User: The target is a dynein light chain from Schistosomatidae, the blood flukes, and the binder is a nanobody.

Target sequence: MSFGKAVVKNADMEPVMQEDAVQIAAVAREKYEVDKDIATYIKQHFDRKYGRTWHCIVGKQYGSDVSHEERSFIYFFLGDRAILLYKSG

Starting nanobody: EVQLVESGGGVVQPGGSLRLSCAASGFTFRDHSMSWVRQAPGKGPEWVSYIYSGDDITRYADSVKGRFTISRDNSKNTLYLQMNSLRPEDTALYYCAKPVLEDNIIELELSSQGTLVTVSS

Predicted structure:
């Protein structure tokens, strides 16, 4: 069973928040096909639930280097997409 | 300890309805998204439906869309699946499931029992 299955590559985030990130990302991928729309959905959910300001990047292959607030960073693979989600600002 | 206990399965004719329940304990139910997963005889597990922890975000597999409705009652720590217009292909063992993080993998973890739904023509 593959719905919501993800490999977390790097995280500074409470386990229940990591689960939330992956699950809402799975919802977003079912709802949208365009990576920008997927990222927007995830970011907006986290802004509403956990407070501003979150940033989200979705893509197949990319490098990144970001500064983030403690306990507010996750980088994971959901299927063929790498998803970066972090709070800064 | 986390416990998920399903009930409400049974034998029903095609076109019939059943309502499944899942009683949850051992974790803060309202903080977790929940799913229903089913396993038909001789097949692997199939995700059926998802409900978000907070409010009205729901999703359904195409095979059940329009016929099944997932809901939850956070005050009773209970997850529900209303199944209408049942078909023989809905025959399966139905499990409720929650996400778990283990060894950097997040996936759905099923209960050990499930509840059997049989739709016989």
């Amino acid at each position: 069973m593959s719905f919501g299955k993800a490999v977390v590559k790097n995280a500074d985030m409470e386990p229940v928040m990591q689960e939330d990130a992956v699950q809402i990302a799975a919802v977003a991928r079912e709802k949208y096909e365009v990576d920008k729309d997927i990222a927007t959905y995830i970011k907006q959910h986290f802004d509403r639930k956990y407070g501003r300001t979150w940033h989200c990047i979705v893509g197949k292959q990319y490098g990144s280097d970001v500064s983030h607030e403690e306990r507010s960073f996750i980088y994971f693979f959901l299927g063929d997409r790498a998803i970066l989600l972090y709070k800064s600002g | 300890e986390v416990q998920l206990v399903e009930s409400g399965g049974g034998v029903v004719q095609p076109g019939g309805s059943l309502r499944l329940s899942c009683a949850a304990s051992g974790f803060t139910f309202r903080d977790h998204s929940m799913s229903w997963v089913r396993q038909a005889p001789g097949k692997g597990p199939e995700w059926v439906s998802y409900i978000y922890s907070g409010d009205d975000i729901t999703r359904y597999a195409d095979s059940v869309k329009g016929r099944f409705t997932i809901s939850r009652d956070n005050s009773k720590n209970t997850l529900y699946l209303q199944m209408n217009s049942l078909r023989p292909e809905d025959t399966a063992l139905y499990y409720c499931a929650k996400p778990v993080l283990e060894d950097n993998i997040i996936e759905l973890e099923l209960s050990s029992q499930g509840t059997l739904v049989t739709v016989s023509s």

Where is the site?

Advisor: It centres on the target's helix from Pro15 to Lys31, flanked by His45 and Lys49 on another helix and by the loop and strand from Phe3 to Val8. All structures and binding effects here come from prediction, not laboratory measurement. Numbering is sequential along each chain rather than antibody-style.

User: Does Tyr50Ile + Tyr52Asn + Leu108Arg make the nanobody less effective at binding?

Advisor: Yes, it is predicted to be far less effective. Originally, Tyr50 lies against target Phe3, Gln23 and Val27, Tyr52 hydrogen-bonds to target Asp20, His45 and Lys49, and Leu108 touches target Met1. The variant cannot be placed reliably, perhaps because both rings are gone.

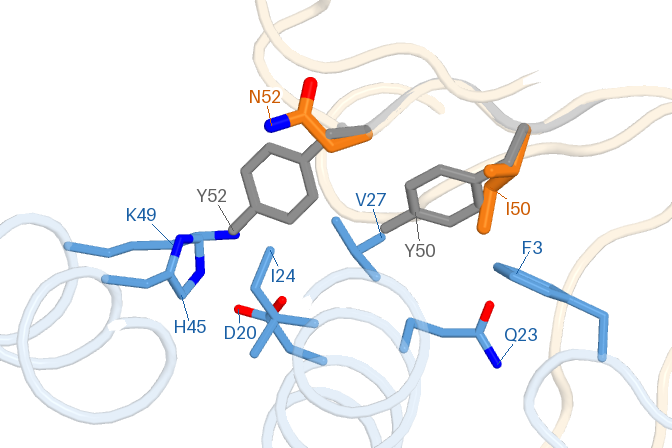
Tyr50Ile and Tyr52Asn on the earlier pose, with old side chains gray, new ones orange, and target residues, including Gln23 and His45, blue. Only one of the repeated predictions is pictured each time, with dashes for its possible hydrogen bonds; the description keeps to bonds found in a majority of the models.

User: Does His32Trp + Tyr52Lys compromise binding relative to the start?

Advisor: Yes, severely, in the prediction. It removes the side chains that hydrogen-bond to target Glu19, Asp20, His45 and Lys49. Lysine may be unwelcome beside target Lys49, but no dependable pose emerges to show this.

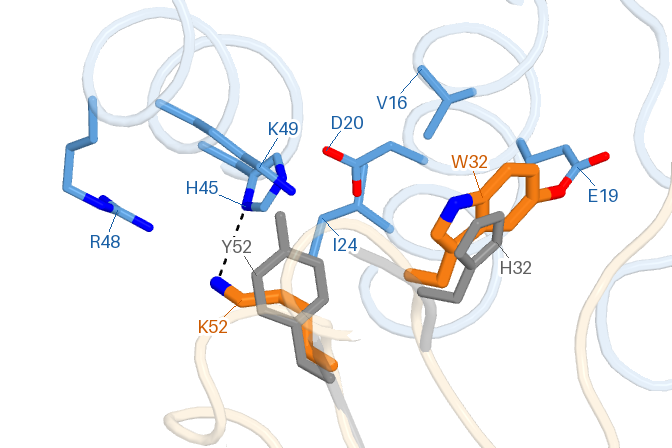
His32Trp and Tyr52Lys near target Glu19, Asp20 and Lys49.

User: Which binds more tightly, Ile106Val + Leu108Trp or the start?

Advisor: The variant, by a large predicted margin, so it becomes the current lead. Val106 keeps the backbone hydrogen bond to target Ala6 and the contact with Val22. Where leucine touches target Met1, Trp108 hydrogen-bonds to the target's Phe3 backbone and rests against Lys5 and Gln23. Its broad ring and NH donor plausibly suit this loop, though the mutations are not tested separately.

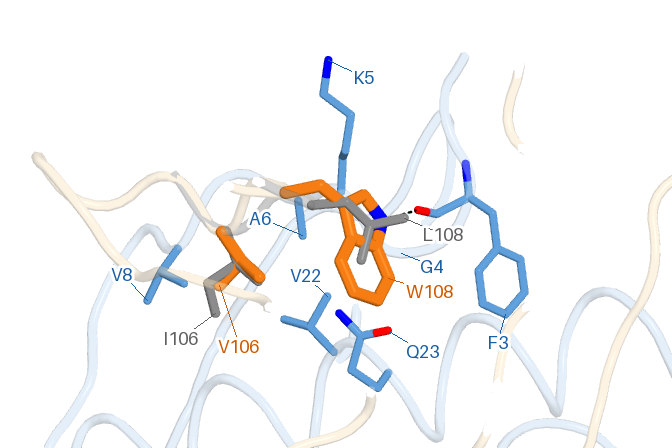
Ile106Val and Leu108Trp near target Phe3, Lys5, Ala6 and Val22.

User: Is Pro99Asn + Leu101Asp + Glu107Pro enhancing, neutral or detrimental for affinity?

Advisor: Strongly detrimental, as modelled. In the current lead, Pro99 meets target Glu19 and Gln23, Leu101 covers target Pro15 and Gln18, and Glu107 forms a salt bridge with target Lys5. The variant has no trustworthy pose; losing nonpolar surface and a charge pair could both contribute.

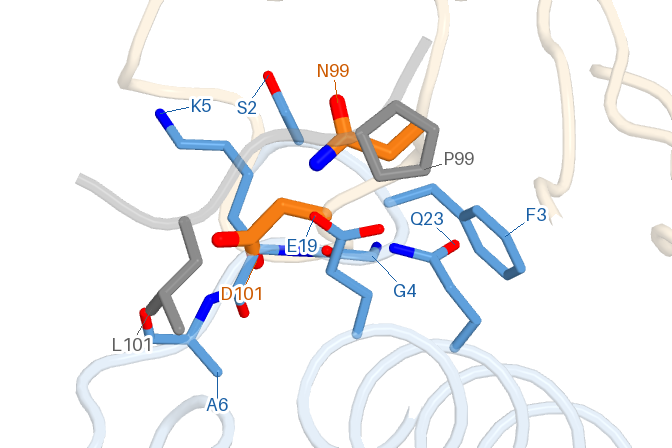
Pro99Asn and Leu101Asp overlaid on the earlier pose, with target Glu19 and Gln23.

User: Does Pro99Met + Leu101Ile + Asn104Ser make binding less effective?

Advisor: Yes, predicted binding is much weaker. Met99 additionally reaches target Phe3 and Val22, Ile101 leaves target Pro15, and Ser104 keeps the backbone bond to target Val8. Binder Trp47 and Tyr50 lose target Phe3, suggesting that the new contacts displace useful ones.

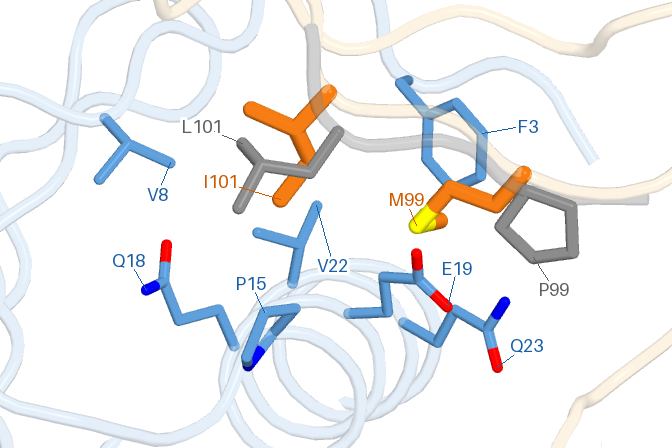
Pro99Met and Leu101Ile among target Phe3, Pro15, Glu19 and Val22.

User: Does Arg30Ser + Ser33Gly + Asp56Ser compromise binding?

Advisor: No, it is a predicted improvement, and all three mutations carry forward. Positions 30 and 56 have no lasting target contact before or after, and 33 only grazes target Gln23. That glutamine gains a hydrogen bond from binder Tyr50 and loses contact with binder Trp108, so the benefit may be indirect.

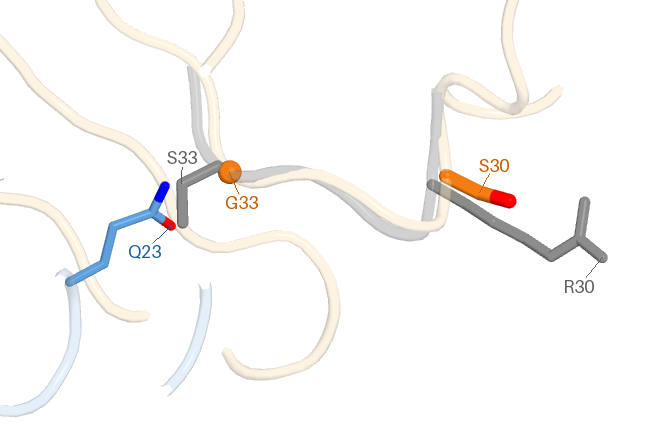
Ser33Gly and Arg30Ser with target Gln23.

User: Compare His32Tyr + Asn104Gly + Val106Ile with the current lead: which binds more tightly?

Advisor: The current lead is expected to, by far. Tyr32 touches target Val16 and Glu19 but lacks histidine's hydrogen bond to the latter. Gly104 keeps its backbone bond to target Val8 but loses the packing, and may loosen the loop. Ile106 touches more of the target without rescuing the combination.

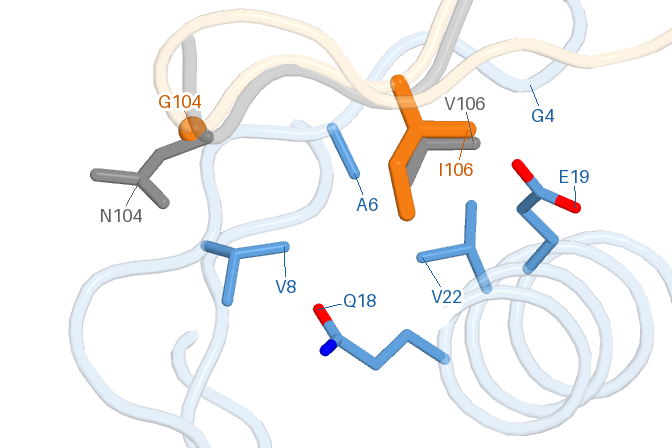
Val106Ile and Asn104Gly beside target Ala6, Val8 and Val22.

User: How would you classify Tyr52Ala + Ile57Leu + Pro99Thr?

Advisor: Highly detrimental to computed affinity. Alanine cannot reach tyrosine's target partners Asp20, Ile24, His45 and Lys49. Leu57 leaves target Val27 and only skims the vacated patch, Thr99 loses target Gln23, and the nanobody settles in a different position.

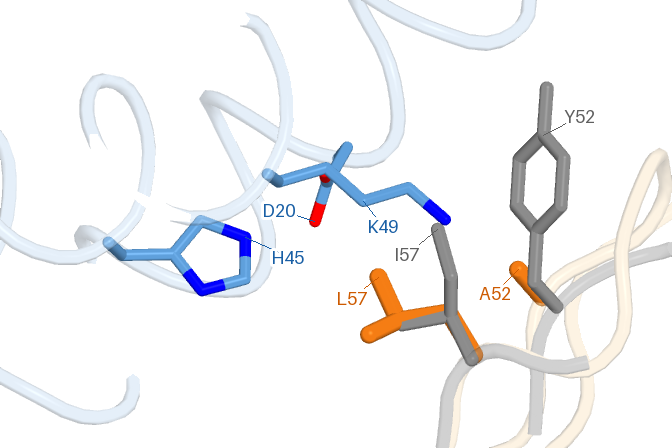
Tyr52Ala and Ile57Leu near target Asp20, His45 and Lys49, with the old binder overlaid on the new pose.

User: Does Asp31Arg + Tyr50Arg leave the binder less effective?

Advisor: Yes, much less, according to the prediction. Arg31 and Arg50 form salt bridges with target Glu14 and Glu30, respectively, but Tyr50's contacts with target Phe3 and Gln23 disappear, as does Tyr52's bond to target Lys49. The charge pairs seem a poor exchange for aromatic packing.

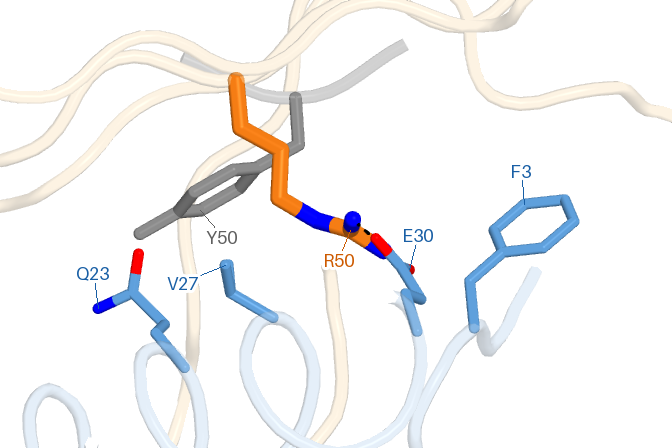
Tyr50Arg with target Phe3, Gln23, Val27 and Glu30.

User: Does Tyr52Leu + Asn104Asp + Glu107Ala compromise binding?

Advisor: Yes, modelled binding weakens. Leu52 has no hydroxyl to make tyrosine's hydrogen bonds and merely brushes target Ile24. Ala107 still touches target Lys5 but cannot pair with its charge, while Asp104 preserves the contacts with target Val8. Either loss could matter.

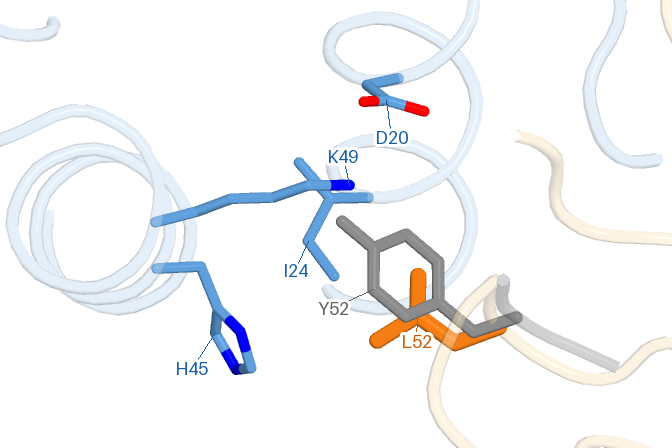
Tyr52Leu with target Asp20, Ile24, His45 and Lys49.

User: Which binds more tightly, Asp31Ile + Ile105Val or the current lead?

Advisor: Neither; the predictions look about equivalent, and the current lead stays. Ile31 sits more fully against target Val16 than aspartate does, and position 105 remains marginal at target Ala6. Binder Tyr52 loses target Asp20, possibly offsetting the added hydrophobic contact.

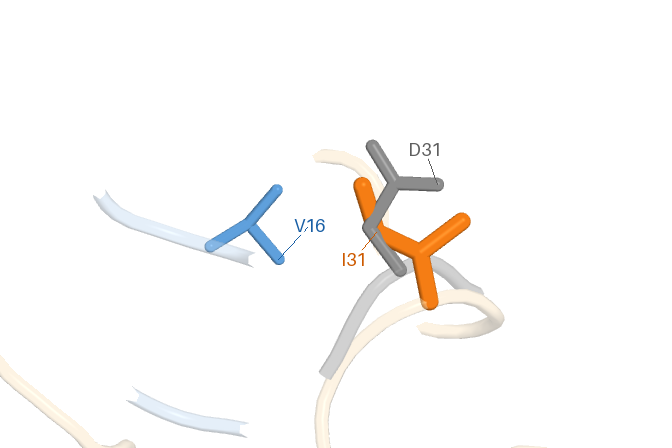
Asp31Ile beside target Val16.

User: Is Tyr50Pro + Ile57Leu enhancing, neutral or detrimental?

Advisor: Very detrimental in the model. Pro50 touches target Gln23 and Val27 but loses Phe3 and the Gln23 hydrogen bond, while Leu57 disengages. The nanobody shifts, and Tyr52 loses its bonds to target Asp20, His45 and Lys49. Proline, lacking a backbone NH, may distort the strand leading to Tyr52.

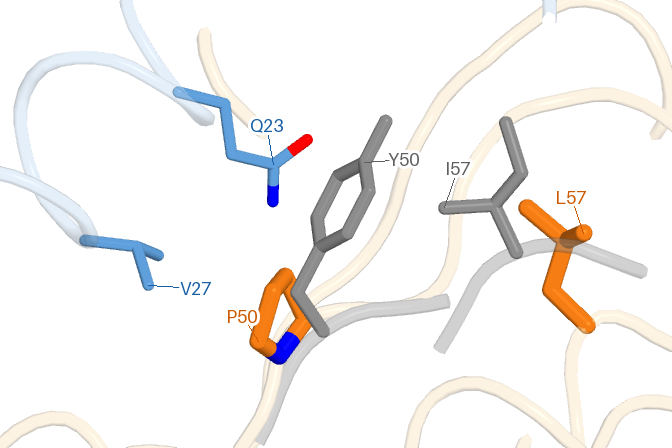
Tyr50Pro and Ile57Leu near target Gln23 and Val27, with the old binder overlaid on the new pose.

User: Does Gly54Asp + Glu107Asp render the binder less effective?

Advisor: No, it is predicted to be more effective and becomes the current lead. Position 54 has no stable target contact either way, and the shorter Asp107 keeps the salt bridge to target Lys5. The contacts do not explain the gain.

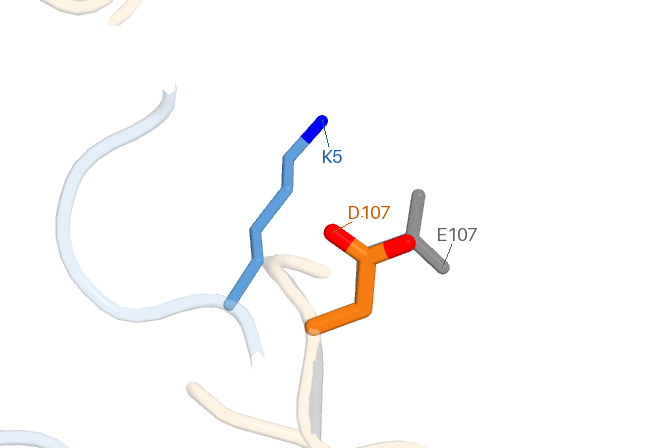
Glu107Asp beside target Lys5.

User: Does Tyr50Ala + Tyr52Trp compromise binding relative to that design?

Advisor: Yes, computed binding declines. Trp52 retains hydrogen bonds to target Asp20 and His45, though not Lys49. Ala50 hardly reaches the target, and binder Arg59 loses target Phe3 and its salt bridge to Glu30. A larger ring at 52 apparently cannot make up for these losses.

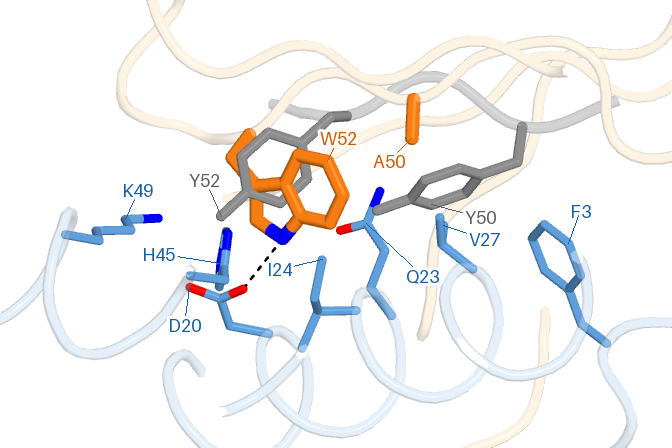
Tyr50Ala and Tyr52Trp among target Phe3, Asp20, Gln23 and His45.

User: Between Tyr52Ala + Val100Ile + Leu101Phe and the current lead, which binds more tightly?

Advisor: The current lead, the model predicts. Phe101 adds target Val8 to leucine's contacts with Pro15 and Gln18, but Ile100 loses a faint touch on target Glu19, and Ala52 gives up tyrosine's whole network. The added aromatic surface seems insufficient compensation.

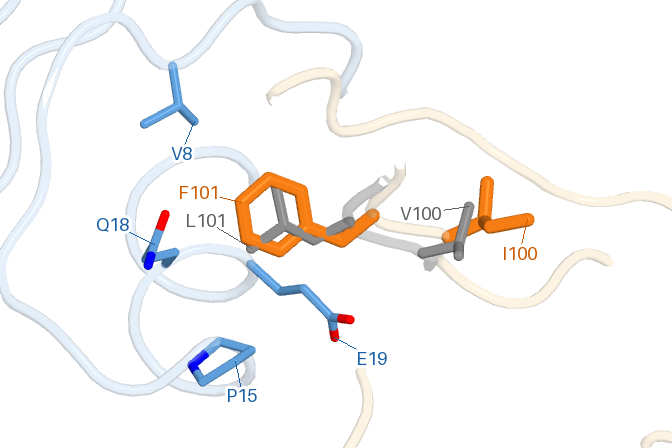
Val100Ile and Leu101Phe near target Val8, Pro15, Gln18 and Glu19.

User: How would you classify Arg59His + Asn104Ile?

Advisor: Sharply detrimental to predicted affinity. Arg59 spans target Phe3, Val27 and Glu30, pairing with the last despite the target's nearby Lys31. The shorter, mostly neutral histidine only touches Glu30. Ile104 keeps the backbone bond to target Val8 but leans on Val7 instead, so either mutation may be responsible.

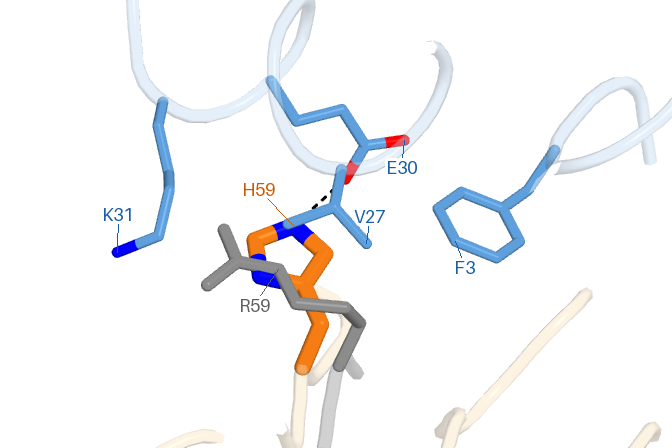
Arg59His with target Phe3, Val27, Glu30 and Lys31.

User: Does Val106Ile + Asp107Glu make binding less effective?

Advisor: No, it is modelled as about equally effective, and the current lead stays. The backbone bond to target Ala6 and salt bridge to Lys5 persist. Ile106 adds target Val8 and Gln18, while Leu101 loses target Gln18 and Trp108 stops packing against target Phe3. These small exchanges may cancel.

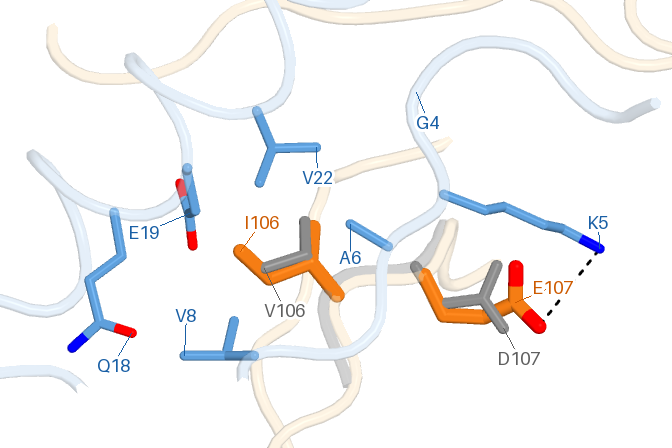
Val106Ile and Asp107Glu near target Lys5, Ala6, Val8 and Val22.

User: Does Tyr52Trp + Val106Leu + Trp108Tyr compromise binding?

Advisor: Yes, the predicted loss is large. Trp52 covers tyrosine's patch without its hydrogen bonds, Leu106 loses the backbone bond to target Ala6, and Tyr108 turns from target Phe3 and Lys5 to Glu19. The nanobody moves, possibly because its hold on the target's N-terminal segment loosens.

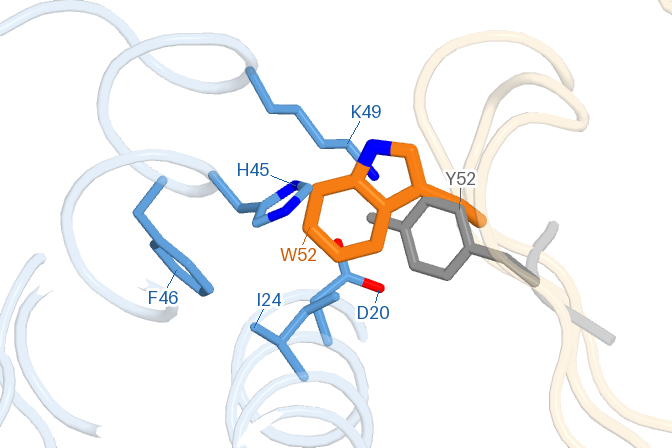
Tyr52Trp with target Asp20, Ile24, His45 and Lys49.

User: Which design comes out best overall?

Advisor: The one carrying Arg30Ser + Ser33Gly + Gly54Asp + Asp56Ser + Ile106Val + Glu107Asp + Leu108Trp. It is predicted to bind far better than the start, with a confidently modelled interface.

Final nanobody: EVQLVESGGGVVQPGGSLRLSCAASGFTFSDHGMSWVRQAPGKGPEWVSYIYSDDSITRYADSVKGRFTISRDNSKNTLYLQMNSLRPEDTALYYCAKPVLEDNIVDWELSSQGTLVTVSS

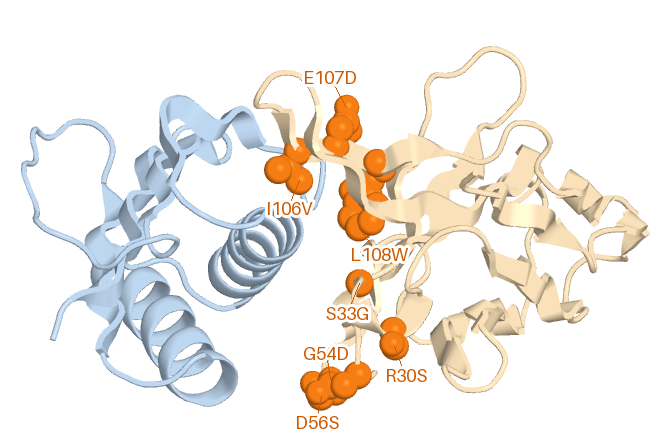
The final complex, with the target pale blue, the binder pale orange and side chains that differ from the start as orange spheres.

User: What does this target want from a binder?

Advisor: Against the helices, the predictions favor tyrosines that both pack and hydrogen-bond: Tyr50 at target Gln23 and nearby Phe3, and Tyr52 among target Asp20, Ile24, His45 and Lys49. Around them, they favor a hydrogen-bonding His32 at target Glu19, a long, positive Arg59 at target Glu30, and nonpolar Ile57, Pro99 and Leu101.

Along the target's N-terminal segment, they favor backbone pairing from Asn104 to target Val8, and from a beta-branched valine or isoleucine at 106 to target Ala6. An acid at 107 suits target Lys5, and tryptophan at 108 suits the target's Phe3 backbone.

Every step combines mutations, so these individual preferences are inferences. Still, the predictions argue against replacing either tyrosine, introducing prolines at contact positions, or trading established packing and hydrogen bonds for extra salt bridges or bulk.